Replacements in a nanobody against dihydroneopterin aldolase

The target was dihydroneopterin aldolase from Azospirillum.

Target sequence: MLDAILSAQCARGLTAAPGPSAIPAGLYELFLENVVLPCRIGVFDYERDAPQRVRIDLLLQVRQDGAQFSDDIGDVLSYDDLLSGLKRILMDEHTNLVEMLAEKIARMCLAHEQVQSARVSVAKLDIYDGVAVPGIRLERTRDQMPGQSPPASRRPLAMADRRI

Starting nanobody, the first baseline, with both chains numbered sequentially: EVQLVESGGGLVQAGGSLGLSCSASGLTFPILIMGWYRQAPGKQREFVARISLTGTTNYADTVKGRFTISRDNAKNTVYLQMNSLKPEDTAVYYCSSTNFDAERYWGQGTLVTVSS

In silico complex, binder last:
Amino acid sequence: MLDAILSAQCARGLTAAPGPSAIPAGLYELFLENVVLPCRIGVFDYERDAPQRVRIDLLLQVRQDGAQFSDDIGDVLSYDDLLSGLKRILMDEHTNLVEMLAEKIARMCLAHEQVQSARVSVAKLDIYDGVAVPGIRLERTRDQMPGQSPPASRRPLAMADRRI
Amino acid sequence: EVQLVESGGGLVQAGGSLGLSCSASGLTFPILIMGWYRQAPGKQREFVARISLTGTTNYADTVKGRFTISRDNAKNTVYLQMNSLKPEDTAVYYCSSTNFDAERYWGQGTLVTVSS
């Protein structure tokens, strides 16, 4: 526990301490980390021939219904539902840009009504043979996504463009 | 165009049972979440139940143990079995579907009246 705090601050000793509780009352954080899957991604012809590995990290703020958790798997947001959604997005569709992939993942997370915000990290693992790992992080909240159809364009939300 | 059509509403005596269904048509993408909401006269629409593509269910506390949601993915149809009905369950029941892009669609509603 202390090591996680120190690791987040090790670049300068103590940069800015995290504030007490970043989690608003009535919410909890749910995470899936280090999800590595094959993904149909990229704009170039050689990228359409074979899936590339991507790493996904999710951090969600989720509404807690009721005063306390029950010990019943049906009463909480299911990790299996999130993972199934990830697999469909990454493997059953082709996406040109990592920015759009992150947007699709955030939308899938927010399709679950209890999810209030979704922070999504997507990293392409296979582009540079281990020399570098390009990626994007974005965060979306429920009020940013009401009823929107996905755009067809390549409009980046984080302005990071690492098309190769 | 996406259309959700509810059926099965009607009049039932307290303590009775009723089954609702809702069929989705005009879809170009798979449905991630299907569910039921209800609105009694003079009240806000409230959540009743939802079911994910993998079968994970959630229920409002007021209906747990009495209502059961299920879905048939091949037919894009969601069902709500309502048992032990109370006059407080009287409402217009709306079907809802949410796709992977978080777009939500609503049906026109079906009236359920529970007489005492």

The structures and the binding effects were all predicted, by scoring interfaces that a model had generated, and nothing was measured.

The first mutant carried two replacements, threonine 56 to isoleucine in the second binding loop (CDR2) and threonine 98 to asparagine in the third (CDR3). Predicted affinity was much lower, and the baseline stood. Thr56 had rested against the target's Ser78 and hydrogen-bonded to its Asp81, while Thr98 had touched target Ala111. The model found no reliable placement for the mutant. Isoleucine cannot form a hydrogen bond through its side chain, which may have contributed.

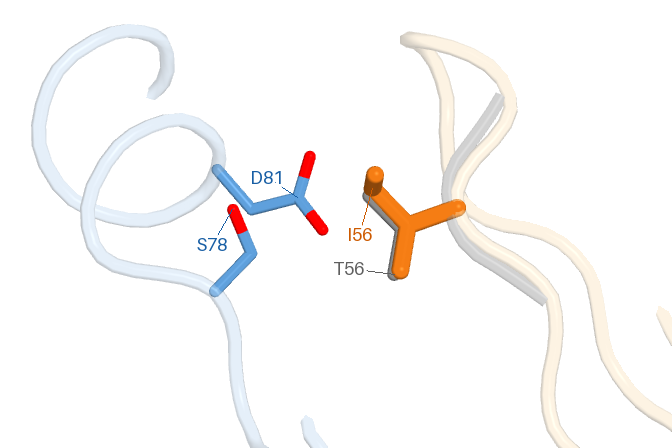
Threonine 56 to isoleucine, laid onto the earlier design's pose, with the old side chain in gray, the new one in orange and the target's Ser78 and Asp81 in blue. Only one of the repeated predictions is pictured each time, with dashes for its possible hydrogen bonds; the text goes by what most predictions agree on, which may be fewer bonds.

Next came leucine 53 to tryptophan and threonine 56 to arginine, both in CDR2. Predicted binding was reduced, so the baseline was kept. Leu53 had made only slight contact with the target's Arg88, and Thr56 had the Ser78 and Asp81 contacts already described. No dependable pose emerged for the new side chains, and the old contacts do not explain the drop, since an arginine near an aspartate could be expected to help.

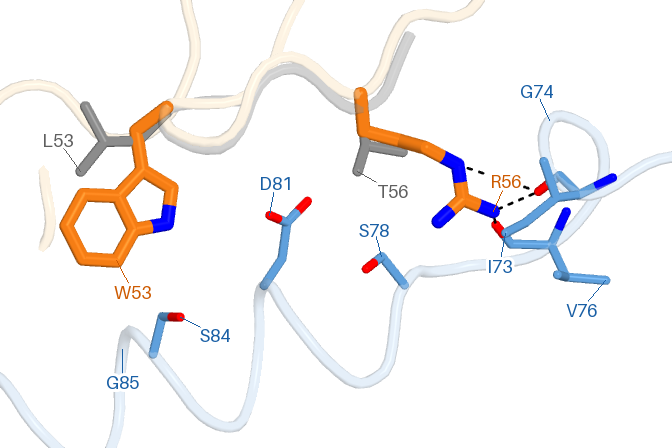
Leucine 53 to tryptophan and threonine 56 to arginine, near target residues including Val76, Ser78, Asp81 and Ser84.

A further mutant combined leucine 32 to glycine in CDR1 with threonine 54 to alanine and threonine 56 to glycine in CDR2. It was predicted to weaken binding greatly and was dropped. Leu32 had lightly touched the target's Met108, Ala111 and His112, and both threonines had hydrogen-bonded to target Asp81. The mutant had no trustworthy pose. Neither alanine nor glycine has a side chain able to hydrogen-bond, so losing two polar groups near Asp81 probably hurt.

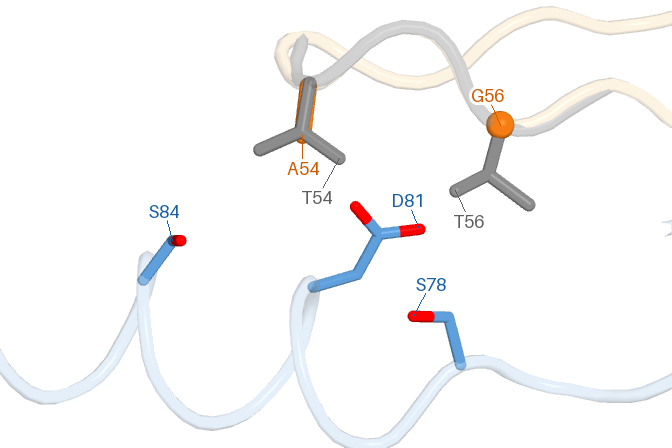
Threonine 54 to alanine and threonine 56 to glycine, laid onto the earlier design's pose, with the target's Ser78, Asp81 and Ser84.

The replacements isoleucine 33 to phenylalanine in CDR1, and threonine 54 to serine and asparagine 58 to histidine in CDR2, were then made together. Predicted affinity was lower, and the baseline was unchanged. Ile33 had lain against the target's His112, Thr54 had hydrogen-bonded to Asp81, and the side chain of Asn58 had hydrogen-bonded to the backbone of target Gly74. The model could not place the new side chains with confidence. Phenylalanine and histidine are bulkier than the residues they replaced and may have fitted poorly, but the mutant does not separate the three effects.

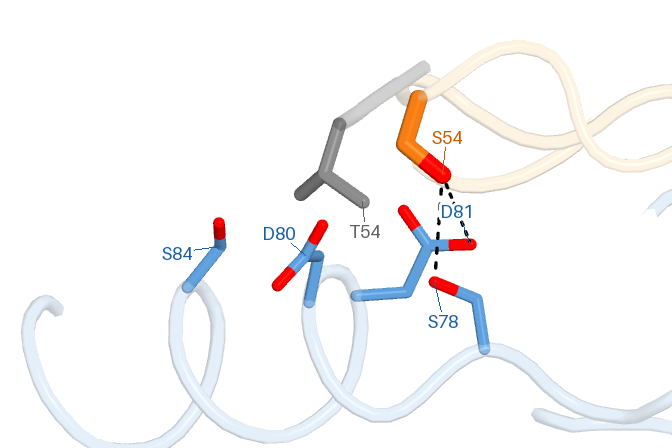
Threonine 54 to serine, with the target's Ser78, Asp80, Asp81 and Ser84.

Another mutant had serine 52 to glutamine and threonine 56 to arginine in CDR2, with arginine 104 to lysine in CDR3. It was predicted to strengthen binding by a large margin and became the new baseline, carrying all three replacements. Ser52 had hydrogen-bonded to the target's Asp81; Gln52 lay against that residue instead. Arg56 kept the contact with Ser78, formed a salt bridge with Asp81 and hydrogen-bonded to the backbone of target Ile73 and Val76. Lys104 preserved the salt bridge to target Glu113. The pose also shifted: the binder's Leu53 now rested on Arg88, Phe100 reached Ile89, Asp101 met Arg107, and the binder's Arg50 was no longer close to the like-charged Arg63 of the target. The opposite charges of Arg56 and Asp81 offer a likely reason, though the gain belongs to the combination.

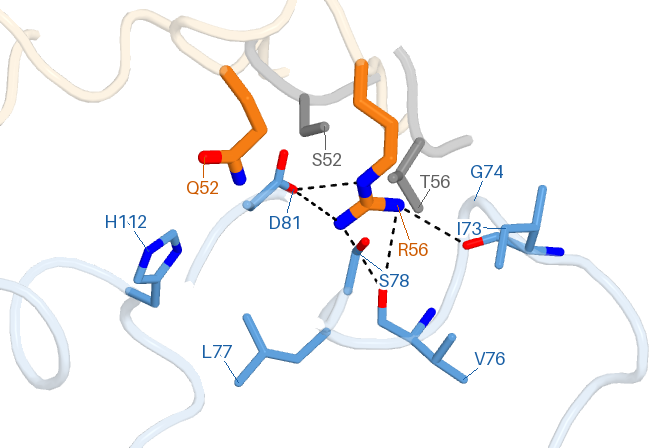
Serine 52 to glutamine and threonine 56 to arginine, near target residues including Ile73, Val76, Ser78 and Asp81.

On this baseline, glutamine 52 to leucine and threonine 54 to lysine in CDR2 were joined by aspartate 101 to serine in CDR3. Predicted binding was much reduced, and the mutant was discarded. Gln52 and Thr54 had both lain against the target's Asp81, Thr54 with a hydrogen bond as well, and Asp101 had contacted target Arg107. No firm pose was obtained. Serine lacks the negative charge that suited Arg107, a plausible part of the loss.

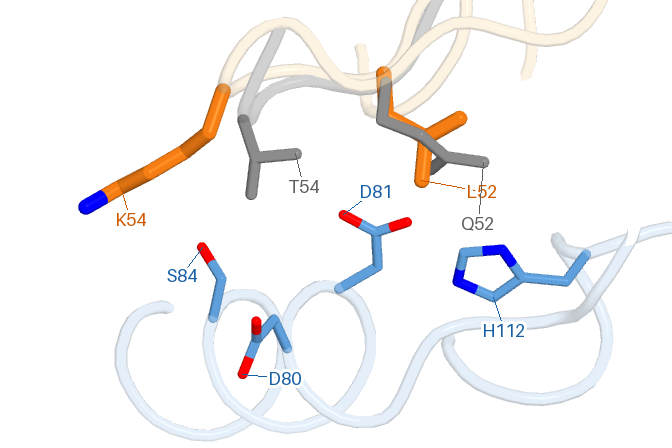
Glutamine 52 to leucine and threonine 54 to lysine, laid onto the earlier design's pose, with the target's Asp80, Asp81, Ser84 and His112.

Isoleucine 33 to leucine in CDR1 and glutamate 103 to threonine in CDR3 formed the next pair. Predicted affinity was far lower, leaving the baseline in place. Ile33 had rested against the target's His112, whereas Glu103 had no steady contact with the target. The mutant's pose was too uncertain to read. Leucine is as hydrophobic as isoleucine and similar in size, so the contacts do not account for so large a fall.

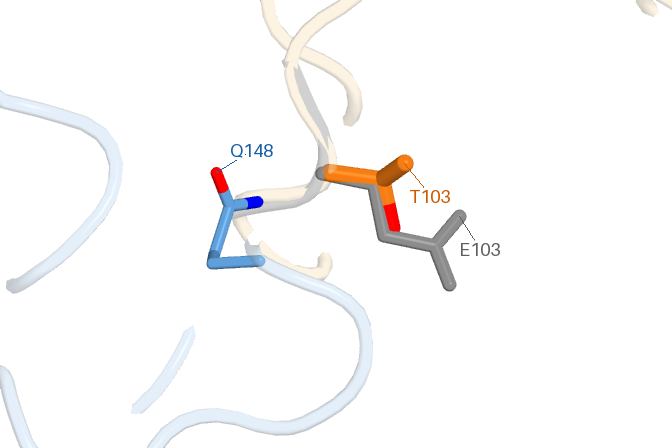
Glutamate 103 to threonine, laid onto the earlier design's pose, with the target's Gln148.

The following mutant changed leucine 53 to phenylalanine and asparagine 58 to leucine in CDR2, and phenylalanine 100 to tryptophan in CDR3. It was predicted to weaken binding strongly, and the baseline remained. Leu53 had lain on target Arg88. Phe100 had sat among the target's Gly85, Arg88, Ile89 and Met108, with a backbone-to-backbone hydrogen bond to Met108. The new arrangement could not be modelled reliably. Leucine 58 could not have replaced the asparagine side chain's hydrogen bond to the Gly74 backbone, which may explain some of the loss.

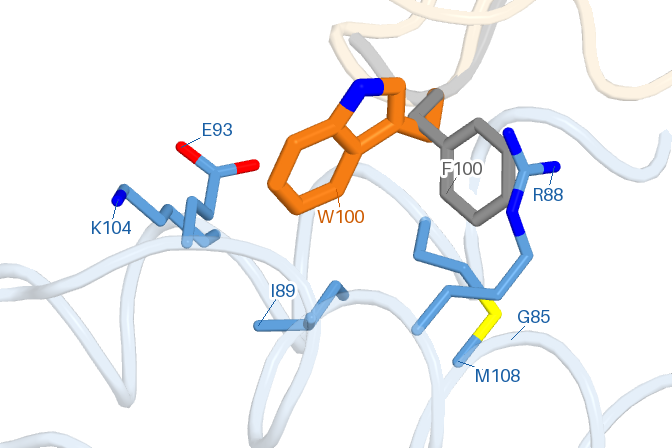
Phenylalanine 100 to tryptophan, near target residues including Gly85, Arg88, Ile89 and Met108.

Glutamine 52 to threonine in CDR2 was paired with threonine 98 to leucine in CDR3. Predicted binding was greatly reduced; neither replacement was retained. Gln52 had touched the target's Asp81 and Thr98 its Ala111, and the model gave no clear view of what followed. Leucine, like the asparagine tried earlier at position 98, is larger than threonine, so space beside Ala111 may be limited.

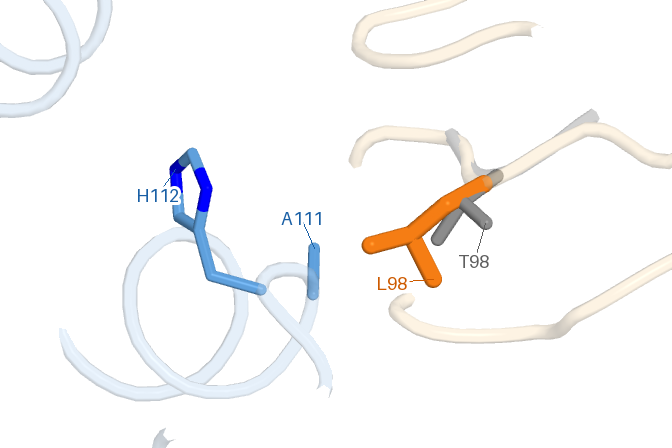
Threonine 98 to leucine, laid onto the earlier design's pose, with the target's Ala111 and His112.

In another mutant, isoleucine 33 to valine in CDR1 accompanied leucine 53 to isoleucine in CDR2. Predicted affinity was much lower, and the baseline held. Here the pose could be read. Val33 made only fleeting contact with the target's Ala111 and His112, and Ile53 only grazed Arg88, which Leu53 had covered more firmly. The pose shifted, the binder's Asp101 lost target Arg107, and its Arg50 again came near the like-charged Arg63. Valine's smaller side chain probably accounts for the thinner contact at position 33.

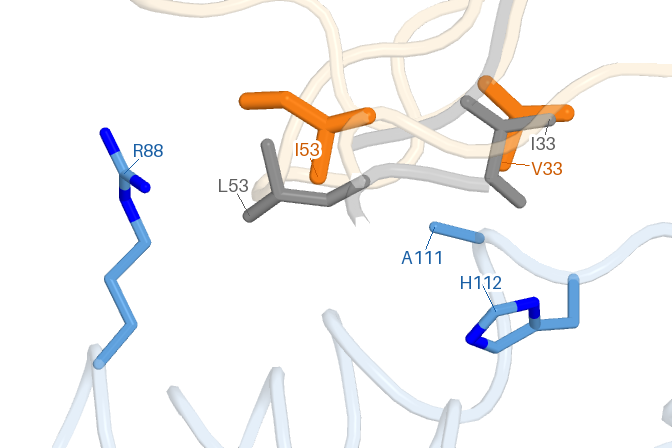
Isoleucine 33 to valine and leucine 53 to isoleucine, with the target's Arg88, Ala111 and His112.

Arginine 50 to serine and arginine 56 to valine, both in CDR2, were tested together. The mutant was predicted to bind far more weakly and was set aside. Arg50 had formed a salt bridge with the target's Glu113, and Arg56 had bridged Asp81 while hydrogen-bonding to the backbone of Ile73 and Val76. The mutant yielded no solid pose. Both new side chains are uncharged, so the likely cause was the loss of two charge pairs.

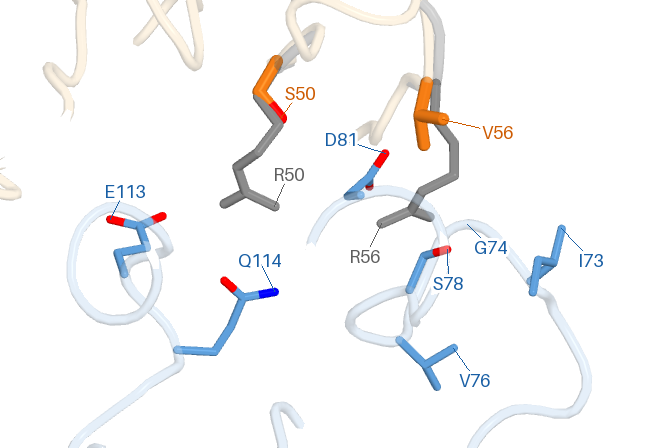
Arginine 50 to serine and arginine 56 to valine, laid onto the earlier design's pose, near target residues including Ser78, Asp81 and Glu113.

Leucine 53 to threonine and threonine 54 to valine in CDR2 were combined with lysine 104 to aspartate in CDR3. Predicted binding fell sharply, and the baseline was not replaced. Leu53 had covered target Arg88, Thr54 had hydrogen-bonded to Asp81, and Lys104 had formed a salt bridge with Glu113. The model did not settle on a credible pose. Aspartate 104 would have set a negative charge near the negative Glu113, and repulsion there is a reasonable suspicion.

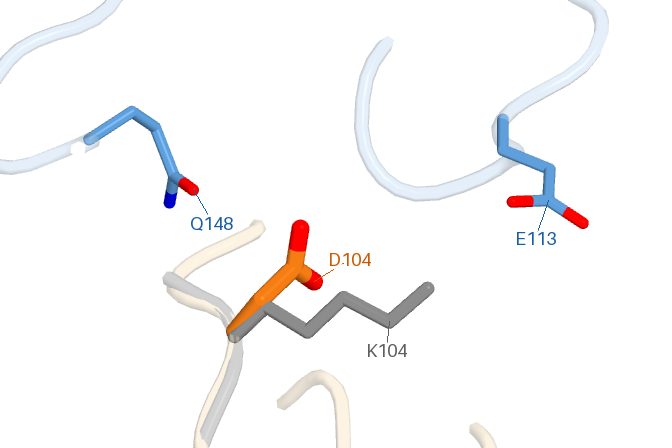
Lysine 104 to aspartate, laid onto the earlier design's pose, with the target's Glu113 and Gln148.

Two CDR2 replacements followed, glutamine 52 to asparagine and arginine 56 to valine. Predicted affinity was again far lower, and the baseline was kept. Gln52 had lain against the target's Asp81, the same residue that Arg56 held by a salt bridge. The new contacts could not be established. Valine carries no charge to pair with Asp81, which probably mattered, although the shorter asparagine may also have played a part.

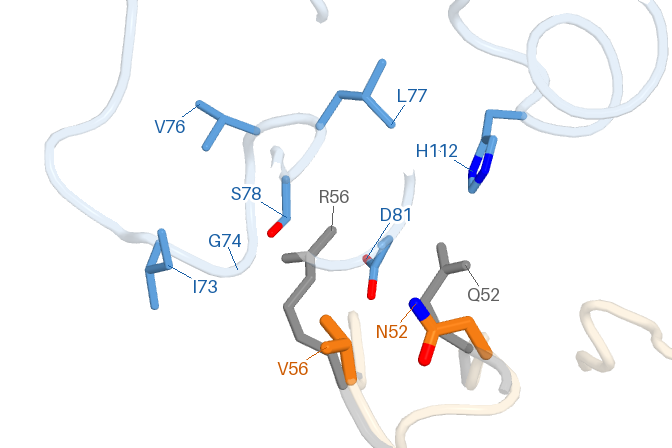
Glutamine 52 to asparagine and arginine 56 to valine, laid onto the earlier design's pose, near target residues including Ile73, Val76, Ser78 and Asp81.

A mutant with leucine 32 to isoleucine and isoleucine 33 to glutamine in CDR1, plus aspartate 101 to glutamate in CDR3, came next. It was predicted to weaken binding greatly, so nothing was carried forward. Leu32 and Ile33 had both rested against target His112, and Asp101 had met Arg107. The mutant's pose remained unresolved. Polar glutamine is a poor substitute for a hydrophobic isoleucine in such a contact, which may be part of the reason.

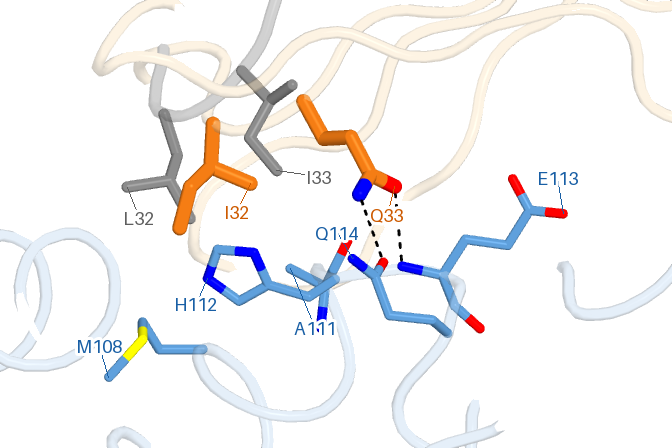
Leucine 32 to isoleucine and isoleucine 33 to glutamine, near target residues including Met108, Ala111 and His112.

Asparagine 99 to glutamine and alanine 102 to phenylalanine were both placed in CDR3. Predicted binding was much reduced, and the baseline stayed as it was. Asn99 had made minor contact with the target's Ala111, against which Ala102 had fitted more closely. No convincing pose was found. Phenylalanine is far larger than alanine, so crowding at this contact is a likely explanation.

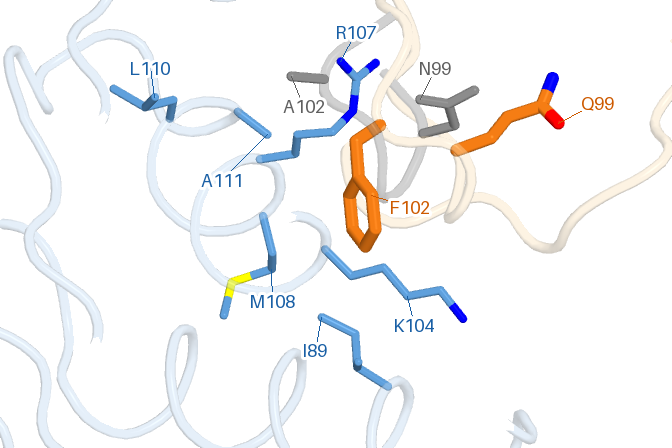
Asparagine 99 to glutamine and alanine 102 to phenylalanine, near target residues including Arg107, Met108 and Ala111.

Leucine 53 to tryptophan in CDR2 was then combined with lysine 104 to arginine in CDR3. Predicted binding was improved, and this mutant became the baseline with both replacements. Trp53 covered the target's Ser84 as well as Arg88, and Arg104 kept the salt bridge with Glu113. In the shifted pose, Arg56 lay more closely on Asp81 and Ala102 reached Arg107. There were costs: Thr54 lost its hydrogen bond to Asp81, Phe100 lost Gly85 and its backbone bond to Met108, and the binder's Asp61 came near the like-charged Asp75. The larger surface of tryptophan may have outweighed these losses, but the two replacements were not tested apart.

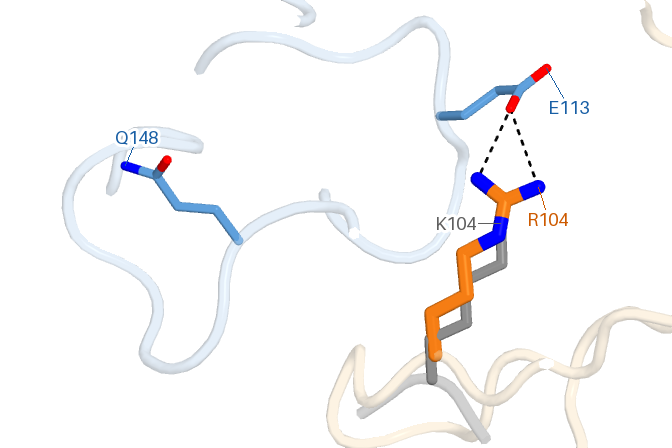
Lysine 104 to arginine, with the target's Glu113 and Gln148.

Arginine 56 to tyrosine in CDR2 was joined by aspartate 101 to asparagine and tyrosine 105 to phenylalanine in CDR3. Predicted affinity was far lower, and the baseline survived. Arg56 had formed a salt bridge with the target's Asp81 and a hydrogen bond to the Val76 backbone, and Asp101 a salt bridge with Arg107; Tyr105 had no steady contact with the target. The mutant could not be placed reliably. Tyrosine and asparagine are both uncharged, so the loss of two salt bridges is the probable cause.

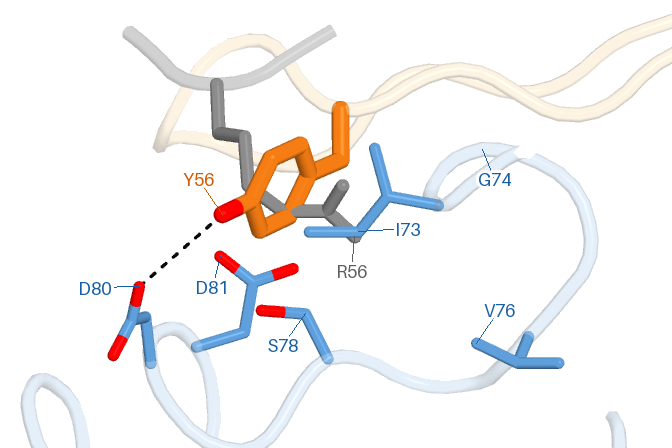
Arginine 56 to tyrosine, near target residues including Val76, Ser78, Asp80 and Asp81.

The best design overall was therefore the one with glutamine 52, tryptophan 53 and arginine 56, position 104 having returned to its original arginine. Its predicted affinity was far higher than that of the starting nanobody, and its interface was modelled with moderate confidence.

Final nanobody: EVQLVESGGGLVQAGGSLGLSCSASGLTFPILIMGWYRQAPGKQREFVARIQWTGRTNYADTVKGRFTISRDNAKNTVYLQMNSLKPEDTAVYYCSSTNFDAERYWGQGTLVTVSS

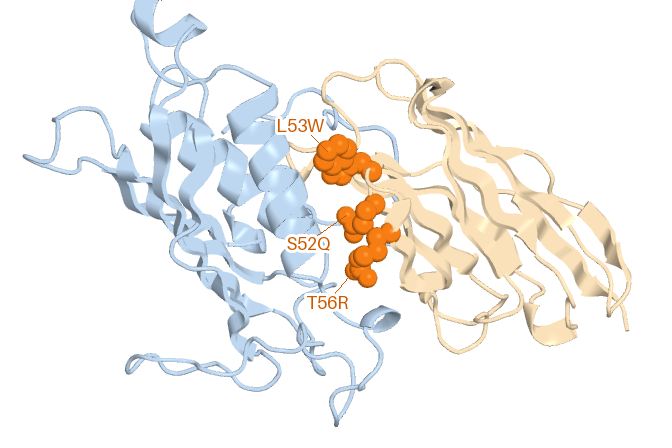
The whole final complex, with the target in pale blue, the binder in pale orange and the side chains that differ from the start as orange spheres.

The predictions favored a binder whose charges answered those of the target. Arginine suited position 56, facing Asp81, and valine or tyrosine there accompanied large losses. Positive side chains also suited positions 50 and 104, near Glu113, where lysine and arginine both kept the bridge at 104. Aspartate suited position 101, opposite Arg107; serine, asparagine and even glutamate appeared only in weaker mutants.

Position 52 favored glutamine. The early mutant with only tryptophan 53 and arginine 56 was predicted to be worse than the start, while the final design, which differs from it only by glutamine 52, was far better. The value of those two large side chains thus seemed to depend on their neighbor. Tryptophan 53 and phenylalanine 100 covered the surface around Arg88, and isoleucine 33 suited His112. Small residues, threonine 98 and alanine 102, suited the area around Ala111, and asparagine 58 served the Gly74 backbone.

What the predictions advised against was uncharged replacements at the salt bridges, negative charge near Glu113 and bulk beside Ala111. Most replacements were tested in groups, so the verdicts on single positions remain tentative.